The target was a polyketide cyclase from Actinomycetes.

Target sequence: MIIVERHVKAPPERLWEFVGDVSRWDELLPTVSSAVTKTGPAETGTGSRFALKQPGIPKMVYEVTEWVPGERFTWVAAFPGVRTVATHTIAATTDGCVLKLGLAWEGPISGVVTRLFKRRTDRYVQLEADTFANLAQQPT

Starting antibody Fv, with heavy (HC) and light (LC) chains each numbered sequentially: VH: QVQLVQSGAEVKKPGASVKVSCKASGYISIKAWSNWVRQAPGQGLEWMGDIYPAIEDIQYDKKFQGRVTMTRDTSISTAYMELSRLRSDDTAVYYCARDNDSSKDDEREEVWGQGTTVTVSS VL: DIQMTQSPSFLSASVGDRVTITCRASQGLFSEYAWYQQKPEKAPKRLIYAASNLESGVPSRFSGSGSGTEFTLTISSLQPEDFATYYCQQTLANVETFGQGTKLEIK

In silico complex, binder last:
């Protein structure tokens, strides 16, 4: 289980402009080399699918399972014997918001996957949280 | 179309260091792997390590850990591999290679430099 | 550590033959496999990436297949320009490992 939190001195809506714009993550994030929208709903939401490639990680197809605009989304990538479940949450605070990124591997081989990928994945999630925070805190 | 041009052949004594350069001609994305691979005379390919410039992710094979350093100078589109404390069994051709790592679904591309011969002899 | 074993180490064949080269890995979960061709005095050239995808410009007589710990390269009808050394490569958690090579010679 990986959990990364960042306090962001920006409105939650500003942060969502980046976090919720998944098709542009390869432009926004240094950790994503390709982000391609797959066939699915016309508007991003539950059932939307994205193929993401990250350096040193196999290409994964994520399907959105929960989409609450401005607040959070969850998506899942399935592989035989393991699921990657990732959560993205923005919670308002008195002087900005908190970005929370979570990632878990679930299934019979999740122990092996964790040993192989946890170090790199944890670093990427931290870089992604920092990058989103920095983007949201830039003047418009 | 990217071409990779490597620095010229080197002759070194045991205990010295060598630094091989790999310059890209044309556009090069910092979202691509720069790999270093060597091949001793009559032998197979041996992966040494890689660097992903956008996040400065660097990984070395255990065999070279502590002796190899991979760096880049983005301003001149050049990657470097330095190998220290050279031994005679480090005599090989050293290749750089660039892999764009699926920047687009159908546009995966890998290009190789011409190789740099490093000879280590007493 | 990933151990890669290629077989056969050398192969003698005639133009028009169908040849198969096999690569086995000690671990294959989430791995991407690639196949390379190398001619004497030349840099390697990638033929196949992600187990079965042909590089642009690679003839369709080359194919890759397999999953898990075992992967194969097949040349359906050998041509004179195909005599070379072939290497498999596996990536696992960003560690890349080559097989020891298969030298394909003309009979």
């Amino acid at each position: 289980m990986i959990i990364v939190e960042r306090h962001v001195k920006a409105p939650p809506e500003r942060l969502w402009e980046f976090v919720g714009d998944v098709s542009r993550w390869d432009e926004l994030l240094p950790t994503v080399s390709s982000a391609v929208t797959k066939t699915g709903p016309a508007e991003t939401g539950t059932g939307s699918r994205f193929a993401l490639k990250q350096p040193g990680i196999p290409k994964m197809v994520y399907e959105v399972t929960e989409w609450v605009p401005g607040e959070r989304f969850t998506w899942v990538a399935a592989f035989p014997g393991v699921r990657t479940v990732a959560t993205h949450t923005i919670a308002a605070t008195t002087d900005g918001c908190v970005l929370k990124l979570g990632l878990a591997w679930e299934g019979p081989i999740s122990g092996v996957v964790t040993r192989l990928f946890k170090r790199r994945t944890d670093r990427y999630v931290q870089l992604e949280a920092d990058t989103f925070a920095n983007l949201a805190q830039q003047p418009t | 179309q990217v071409q990779l041009v490597q620095s010229g052949a080197e002759v070194k004594k045991p205990g010295a260091s060598v630094k091989v350069s790999c310059k890209a001609s044309g556009y090069i994305s910092i979202k691509a792997w720069s790999n270093w691979v060597r091949q001793a005379p009559g032998q197979g390919l041996e992966w040494m390590g890689d660097i992903y410039p956008a996040i400065e992710d660097i990984q070395y094979d255990k065999k070279f850990q502590g002796r190899v350093t991979m760096t880049r100078d983005t301003s001149i589109s050049t990657a470097y591999m330095e190998l220290s404390r050279l031994r005679s069994d480090d005599t090989a051709v050293y290749y750089c290679a660039r892999d764009n790592d699926s920047s687009k679904d159908d546009e995966r591309e890998e290009v190789w430099g011409q190789g740099t011969t490093v000879t280590v002899s007493s | 550590d990933i151990q890669m074993t290629q077989s056969p180490s050398f192969l003698s064949a005639s133009v028009g033959d169908r040849v198969t080269i096999t690569c086995r890995a000690s671990q294959g979960l989430f791995s991407e496999y690639a196949w390379y061709q190398q001619k004497p005095e030349k840099a390697p050239k990638r033929l196949i990436y992600a187990a079965s995808n042909l590089e642009s410009g690679v003839p369709s007589r080359f194919s890759g297949s397999g999953s898990g710990t075992e992967f194969t390269l097949t040349i359906s009808s050998l041509q004179p320009e195909d005599f070379a050394t072939y290497y498999c490569q596996q990536t696992l958690a960003n560690v890349e490992t080559f097989g020891q090579g298969t030298k394909l010679e003309i009979k």

Nothing was tested at the bench; all structures and effects on binding were computed.

## Variant 1

HC S103E + LC E96K gave a large predicted gain and replaced the starting design as the baseline. In CDR-H3, HC E103 kept the serine's backbone hydrogen bond to target S34, while adding packing against target K53 and K59 and a salt bridge to the latter. LC position 96 made no steady contact either way. A long acidic side chain suits neighbouring lysines, making HC S103E the likelier contributor, although neither mutation was tried alone.

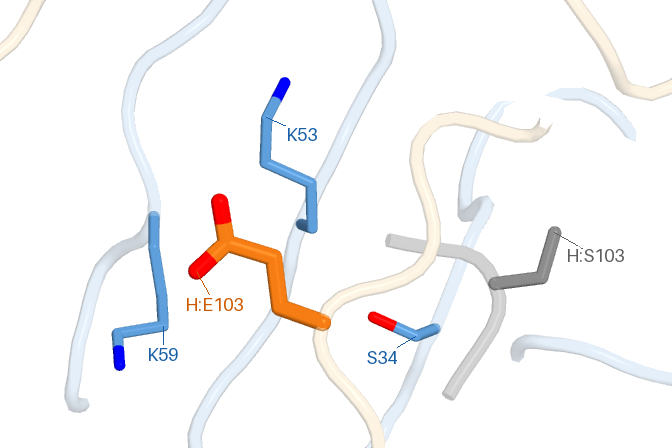
HC S103E (old side chain gray, new orange) with target S34, K53 and K59 (blue), the old binder overlaid on the new pose. The close-ups each come from a single predicted structure, whose polar contacts are dashed; some don't hold up in repeat predictions, and the text doesn't count them.

## Variant 2

HC W33T + HC E103W lowered predicted affinity. In CDR-H1, the small threonine lost the tryptophan's contact with target P55. HC W103 lay against target V36, A51 and K59 but could not form a salt bridge. Either the missing ring or the missing charge could have mattered.

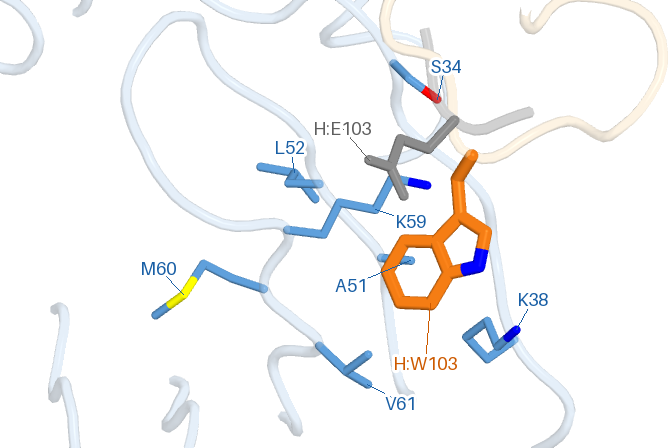
HC E103W near target S34, A51 and K59.

## Variant 3

HC N100V + LC L92D was predicted to weaken binding. In CDR-L3, aspartate gave up the leucine's packing against target F117, plausibly because a charge suits that hydrophobic helix surface poorly. HC N100 had only grazed target S33, but in this variant neighbouring HC D101 also lost its hydrogen bonds to that serine.

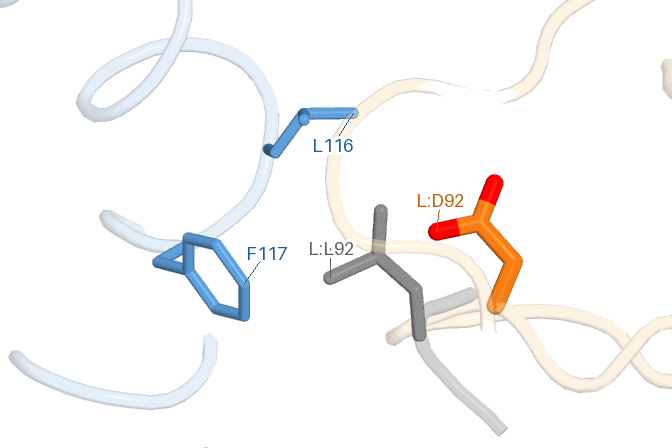
LC L92D with target L116 and F117.

## Variant 4

HC K104V + LC L92H was expected to reduce affinity. HC K104, in CDR-H3, had formed a salt bridge with target D26 and rested against target S34 and V36; the short, neutral valine kept none of this. The more polar LC H92 traded packing against target F117 for a glancing contact with target L116.

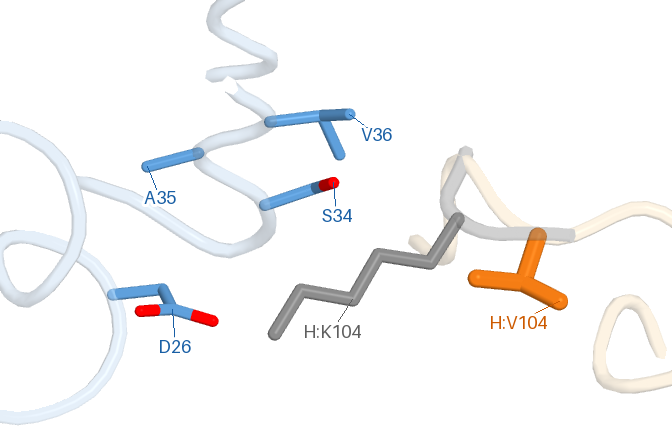
HC K104V with target D26, S34 and V36.

## Variant 5

HC Y52V + HC D101Y produced a large predicted loss. In the baseline, HC Y52 of CDR-H2 lay against target P55, while HC D101 hydrogen-bonded to target S33 and formed a salt bridge with target K53. The variant could not be placed reliably, so its contacts were unknown, but removing both a ring and a charged anchor was a plausible cause.

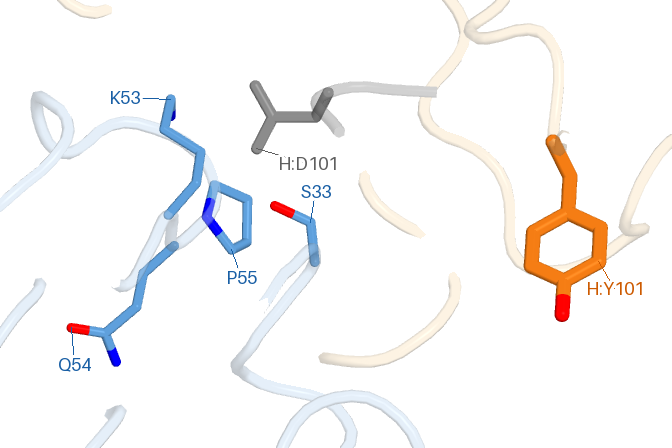
HC D101Y overlaid on the earlier design's pose, near target S33 and K53.

## Variant 6

HC Y52F + HC I55L left predicted affinity about the same, and the baseline was retained. Phenylalanine still met target P55, suggesting that the tyrosine hydroxyl was dispensable. Also in CDR-H2, leucine kept the isoleucine's contacts with target P30, T31, R123 and Y124, and exchanged target L127 for P55.

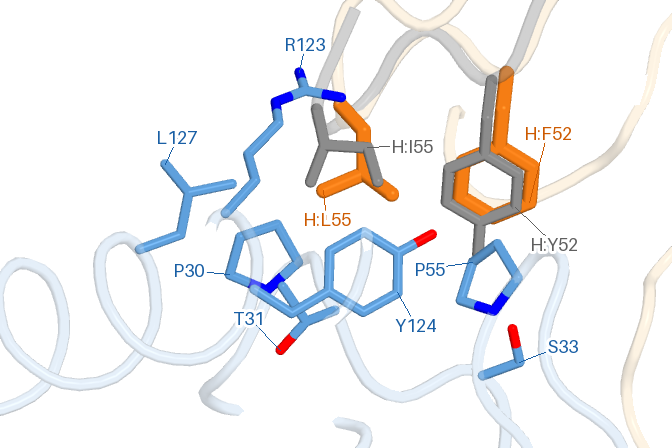
HC Y52F + HC I55L with target P30, T31, P55 and Y124.

## Variant 7

With HC I55Y + HC D57Q, predicted affinity was much lower, and no dependable binding pose emerged. HC I55 had fitted among target P30, T31, Y124 and L127, where tyrosine may have been too bulky. HC D57 had hydrogen-bonded to target Y124 and formed salt bridges with target R120 and R123, a charge pairing unavailable to glutamine.

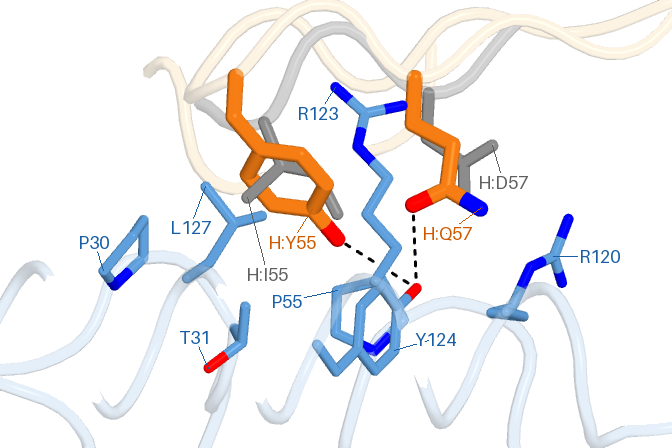
HC I55Y + HC D57Q with target P30, R120, R123 and Y124.

## Variant 8

HC Q59L + LC L92N was predicted to weaken binding greatly. In CDR-H2, leucine could not reproduce the glutamine's hydrogen bond to target R120, while LC N92 only brushed target F117. This polar replacement of LC L92 fitted the earlier pattern, although each such change had come with another mutation.

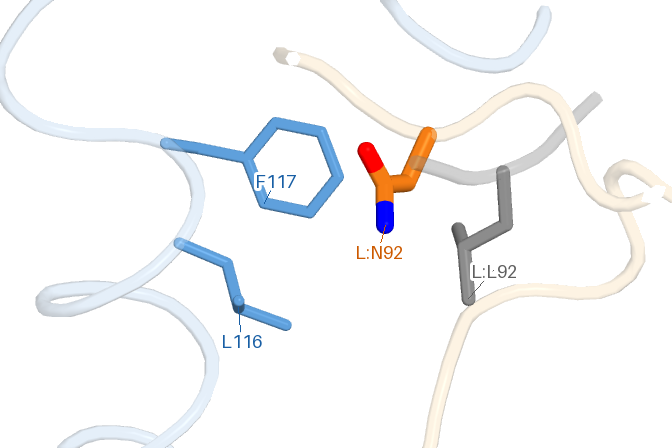
LC L92N beside target L116 and F117.

## Variant 9

HC W33L + HC Y52I brought a predicted loss. Both aromatic side chains had packed against target P55. Isoleucine maintained that contact, but leucine only skimmed target P55 and G56. Flat aromatic faces often pair well with proline, and the branched replacements probably covered it less effectively.

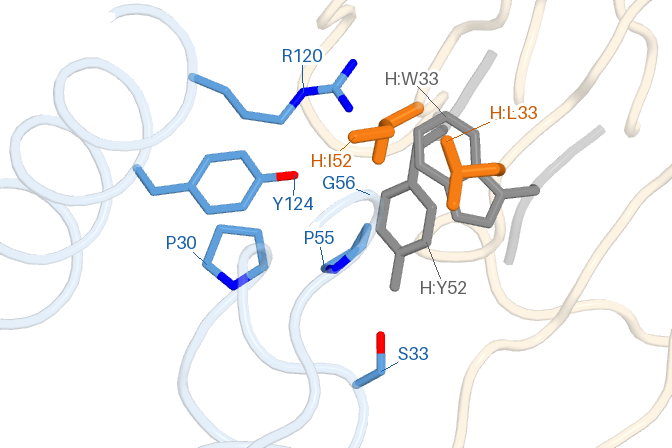
HC W33L + HC Y52I with target P55, G56 and R120.

## Variant 10

HC A54Y + HC D101Y was expected to reduce affinity sharply, and the variant's pose was uncertain. HC A54, in CDR-H2, had lightly touched target P30, perhaps with little room for a ring. Both variants containing HC D101Y had fared very poorly, which implicated the aspartate's bonds to target S33 and K53 without isolating them.

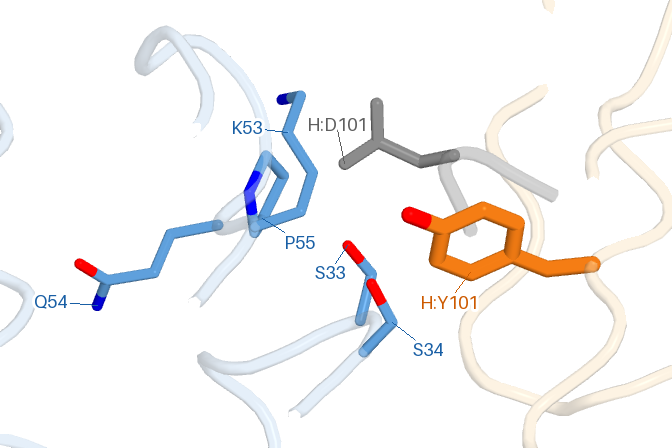
HC D101Y superimposed on the earlier design's pose, with target S33, S34 and K53.

## Variant 11

HC W33Y + LC L29V was predicted to strengthen binding and became the new baseline. Tyrosine preserved the aromatic packing against target P55 and added a hydrogen bond to the backbone of target G56. LC position 29, in CDR-L1, had no steady contact before or after. The added bond offered a plausible explanation, though packing also grew elsewhere, including HC A54 against target P30 and LC F30 against target F79.

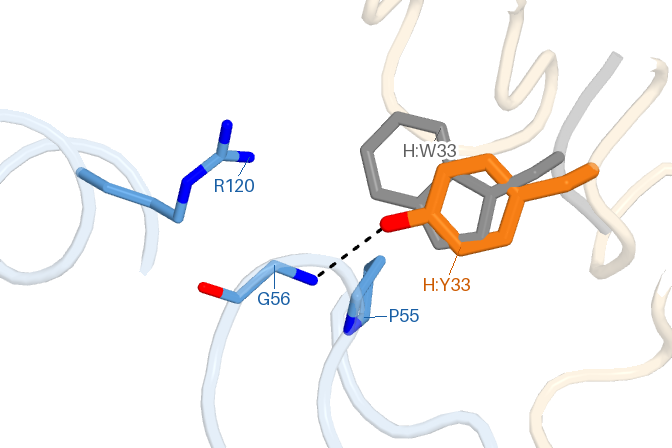
HC W33Y with target P55, G56 and R120.

## Variant 12

HC S102N + HC E107V, both in CDR-H3, had lower predicted affinity than the new baseline. HC position 102 remained in marginal contact with target S33 and S34, and HC position 107 engaged nothing steadily. HC E103 lost its backbone hydrogen bond to target S34, but the contacts otherwise explained little.

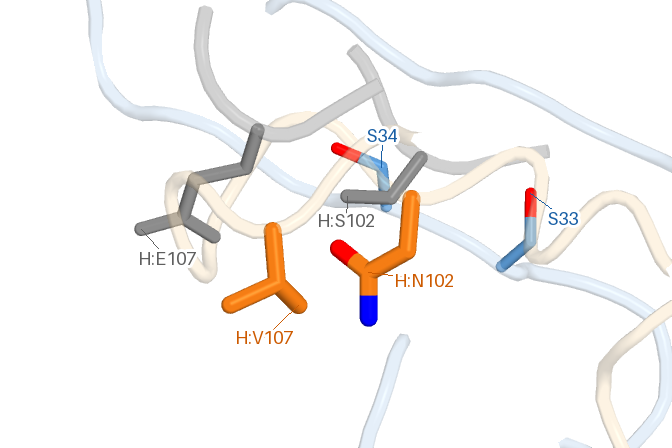
HC S102N + HC E107V with target S33 and S34.

## Variant 13

HC P53F + HC N100D led to a large predicted loss. Neither original residue had made substantial contact, and neither replacement did. However, HC K31 and HC A54 lost their packing against target P30, as did HC I55 against target T31. The effect may have been indirect, for example if the proline had held CDR-H2 in shape.

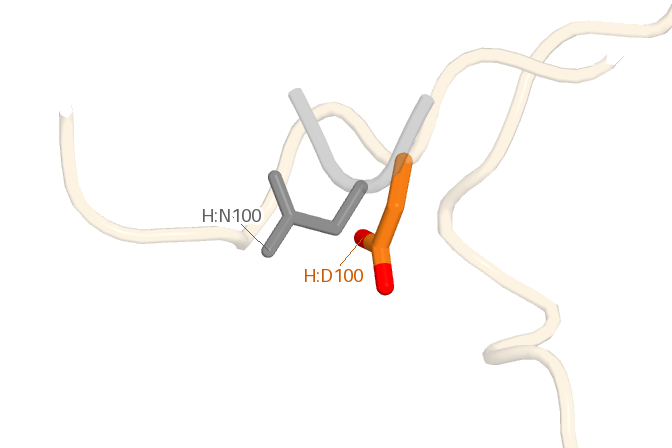
HC N100D, with no target residue near enough to be drawn.

## Variant 14

HC S102N + LC N94S made essentially no difference to predicted affinity and was not carried forward. In CDR-L3, serine preserved the asparagine's hydrogen bond to target R120, while HC N102 again only grazed the target. HC E103 lost its salt bridge to target K59, apparently at little cost. The result suggested that HC E107V had been the costlier mutation in variant 12.

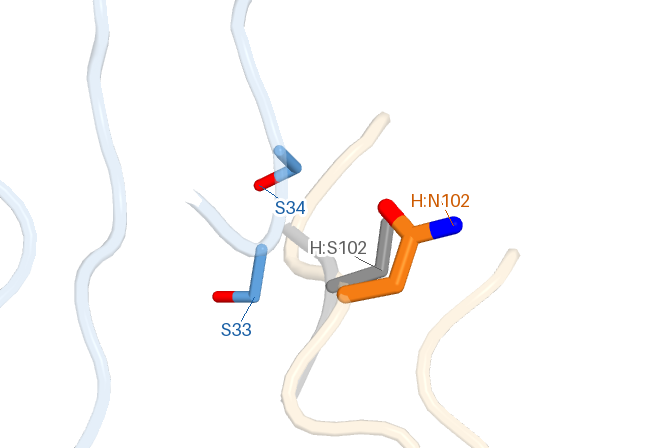
HC S102N beside target S33 and S34.

## Variant 15

For HC D101S + HC E103L, predicted affinity was far lower. Neither new residue held a steady contact, so the hydrogen bonds to target S33 and S34 disappeared along with the salt bridges to target K53 and K59. This lysine-bearing surface appeared to need acidic partners in CDR-H3.

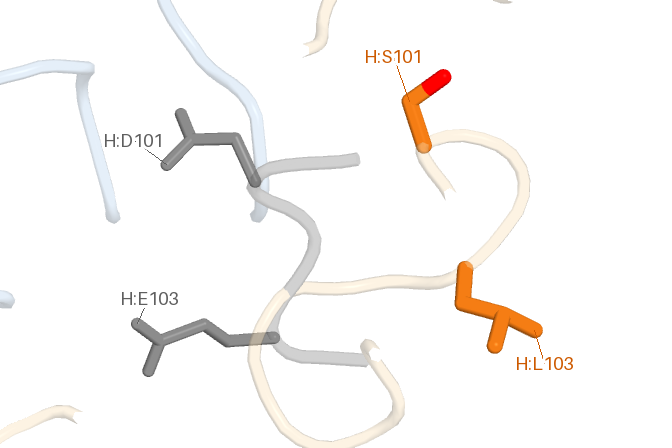
HC D101S + HC E103L, with the old binder overlaid on the new pose and no target residue close enough to draw.

## Variant 16

HC E103D + LC F30E was expected to reduce affinity greatly. The shorter acid retained its bonds to target S34 and K59. In CDR-L1, however, LC F30 had packed against target F79, I109 and L116, and glutamate kept only the first. LC L92 also lost contact with target F117. Placing a charge on this hydrophobic patch was the likelier cause.

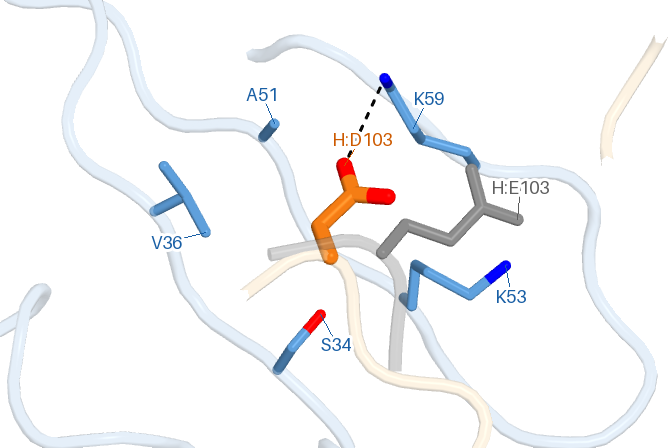
HC E103D with target S34, K53 and K59.

## The resulting design

Variant 11 was the best overall, with predicted affinity far higher than at the start and a confidently modelled interface. It carried HC W33Y + HC S103E + LC L29V + LC E96K.

Final sequence: VH: QVQLVQSGAEVKKPGASVKVSCKASGYISIKAYSNWVRQAPGQGLEWMGDIYPAIEDIQYDKKFQGRVTMTRDTSISTAYMELSRLRSDDTAVYYCARDNDSEKDDEREEVWGQGTTVTVSS VL: DIQMTQSPSFLSASVGDRVTITCRASQGVFSEYAWYQQKPEKAPKRLIYAASNLESGVPSRFSGSGSGTEFTLTISSLQPEDFATYYCQQTLANVKTFGQGTKLEIK

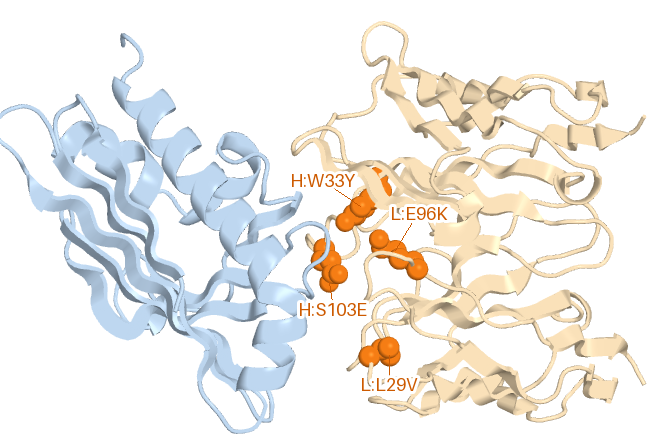
The final complex, with the target pale blue, the binder pale orange and side chains that differ from the start as orange spheres.

## What the predictions favored

Because mutations came in pairs, preferences at single positions remained inferences. Around target P55, the predictions favored aromatic rings: tyrosine at HC 33, which also reached target G56, and tyrosine or phenylalanine at HC 52. Isoleucine or leucine suited HC 55, beside target P30 and Y124.

They also favored complementary charges: HC D101 and HC E103 facing target K53 and K59, HC D57 facing target R120, and HC K104 facing target D26. A small polar residue at LC 94 could bond to target R120. HC K31, never varied, bonded to the backbone of target D26, L29 and V32. LC F30 and LC L92 supplied hydrophobic cover for target F79, I109, L116 and F117.

The changes to avoid, by these predictions, were polar or charged residues on that hydrophobic patch, removal of the paired charges, and bulky rings at HC 53, 54, 55 or 101.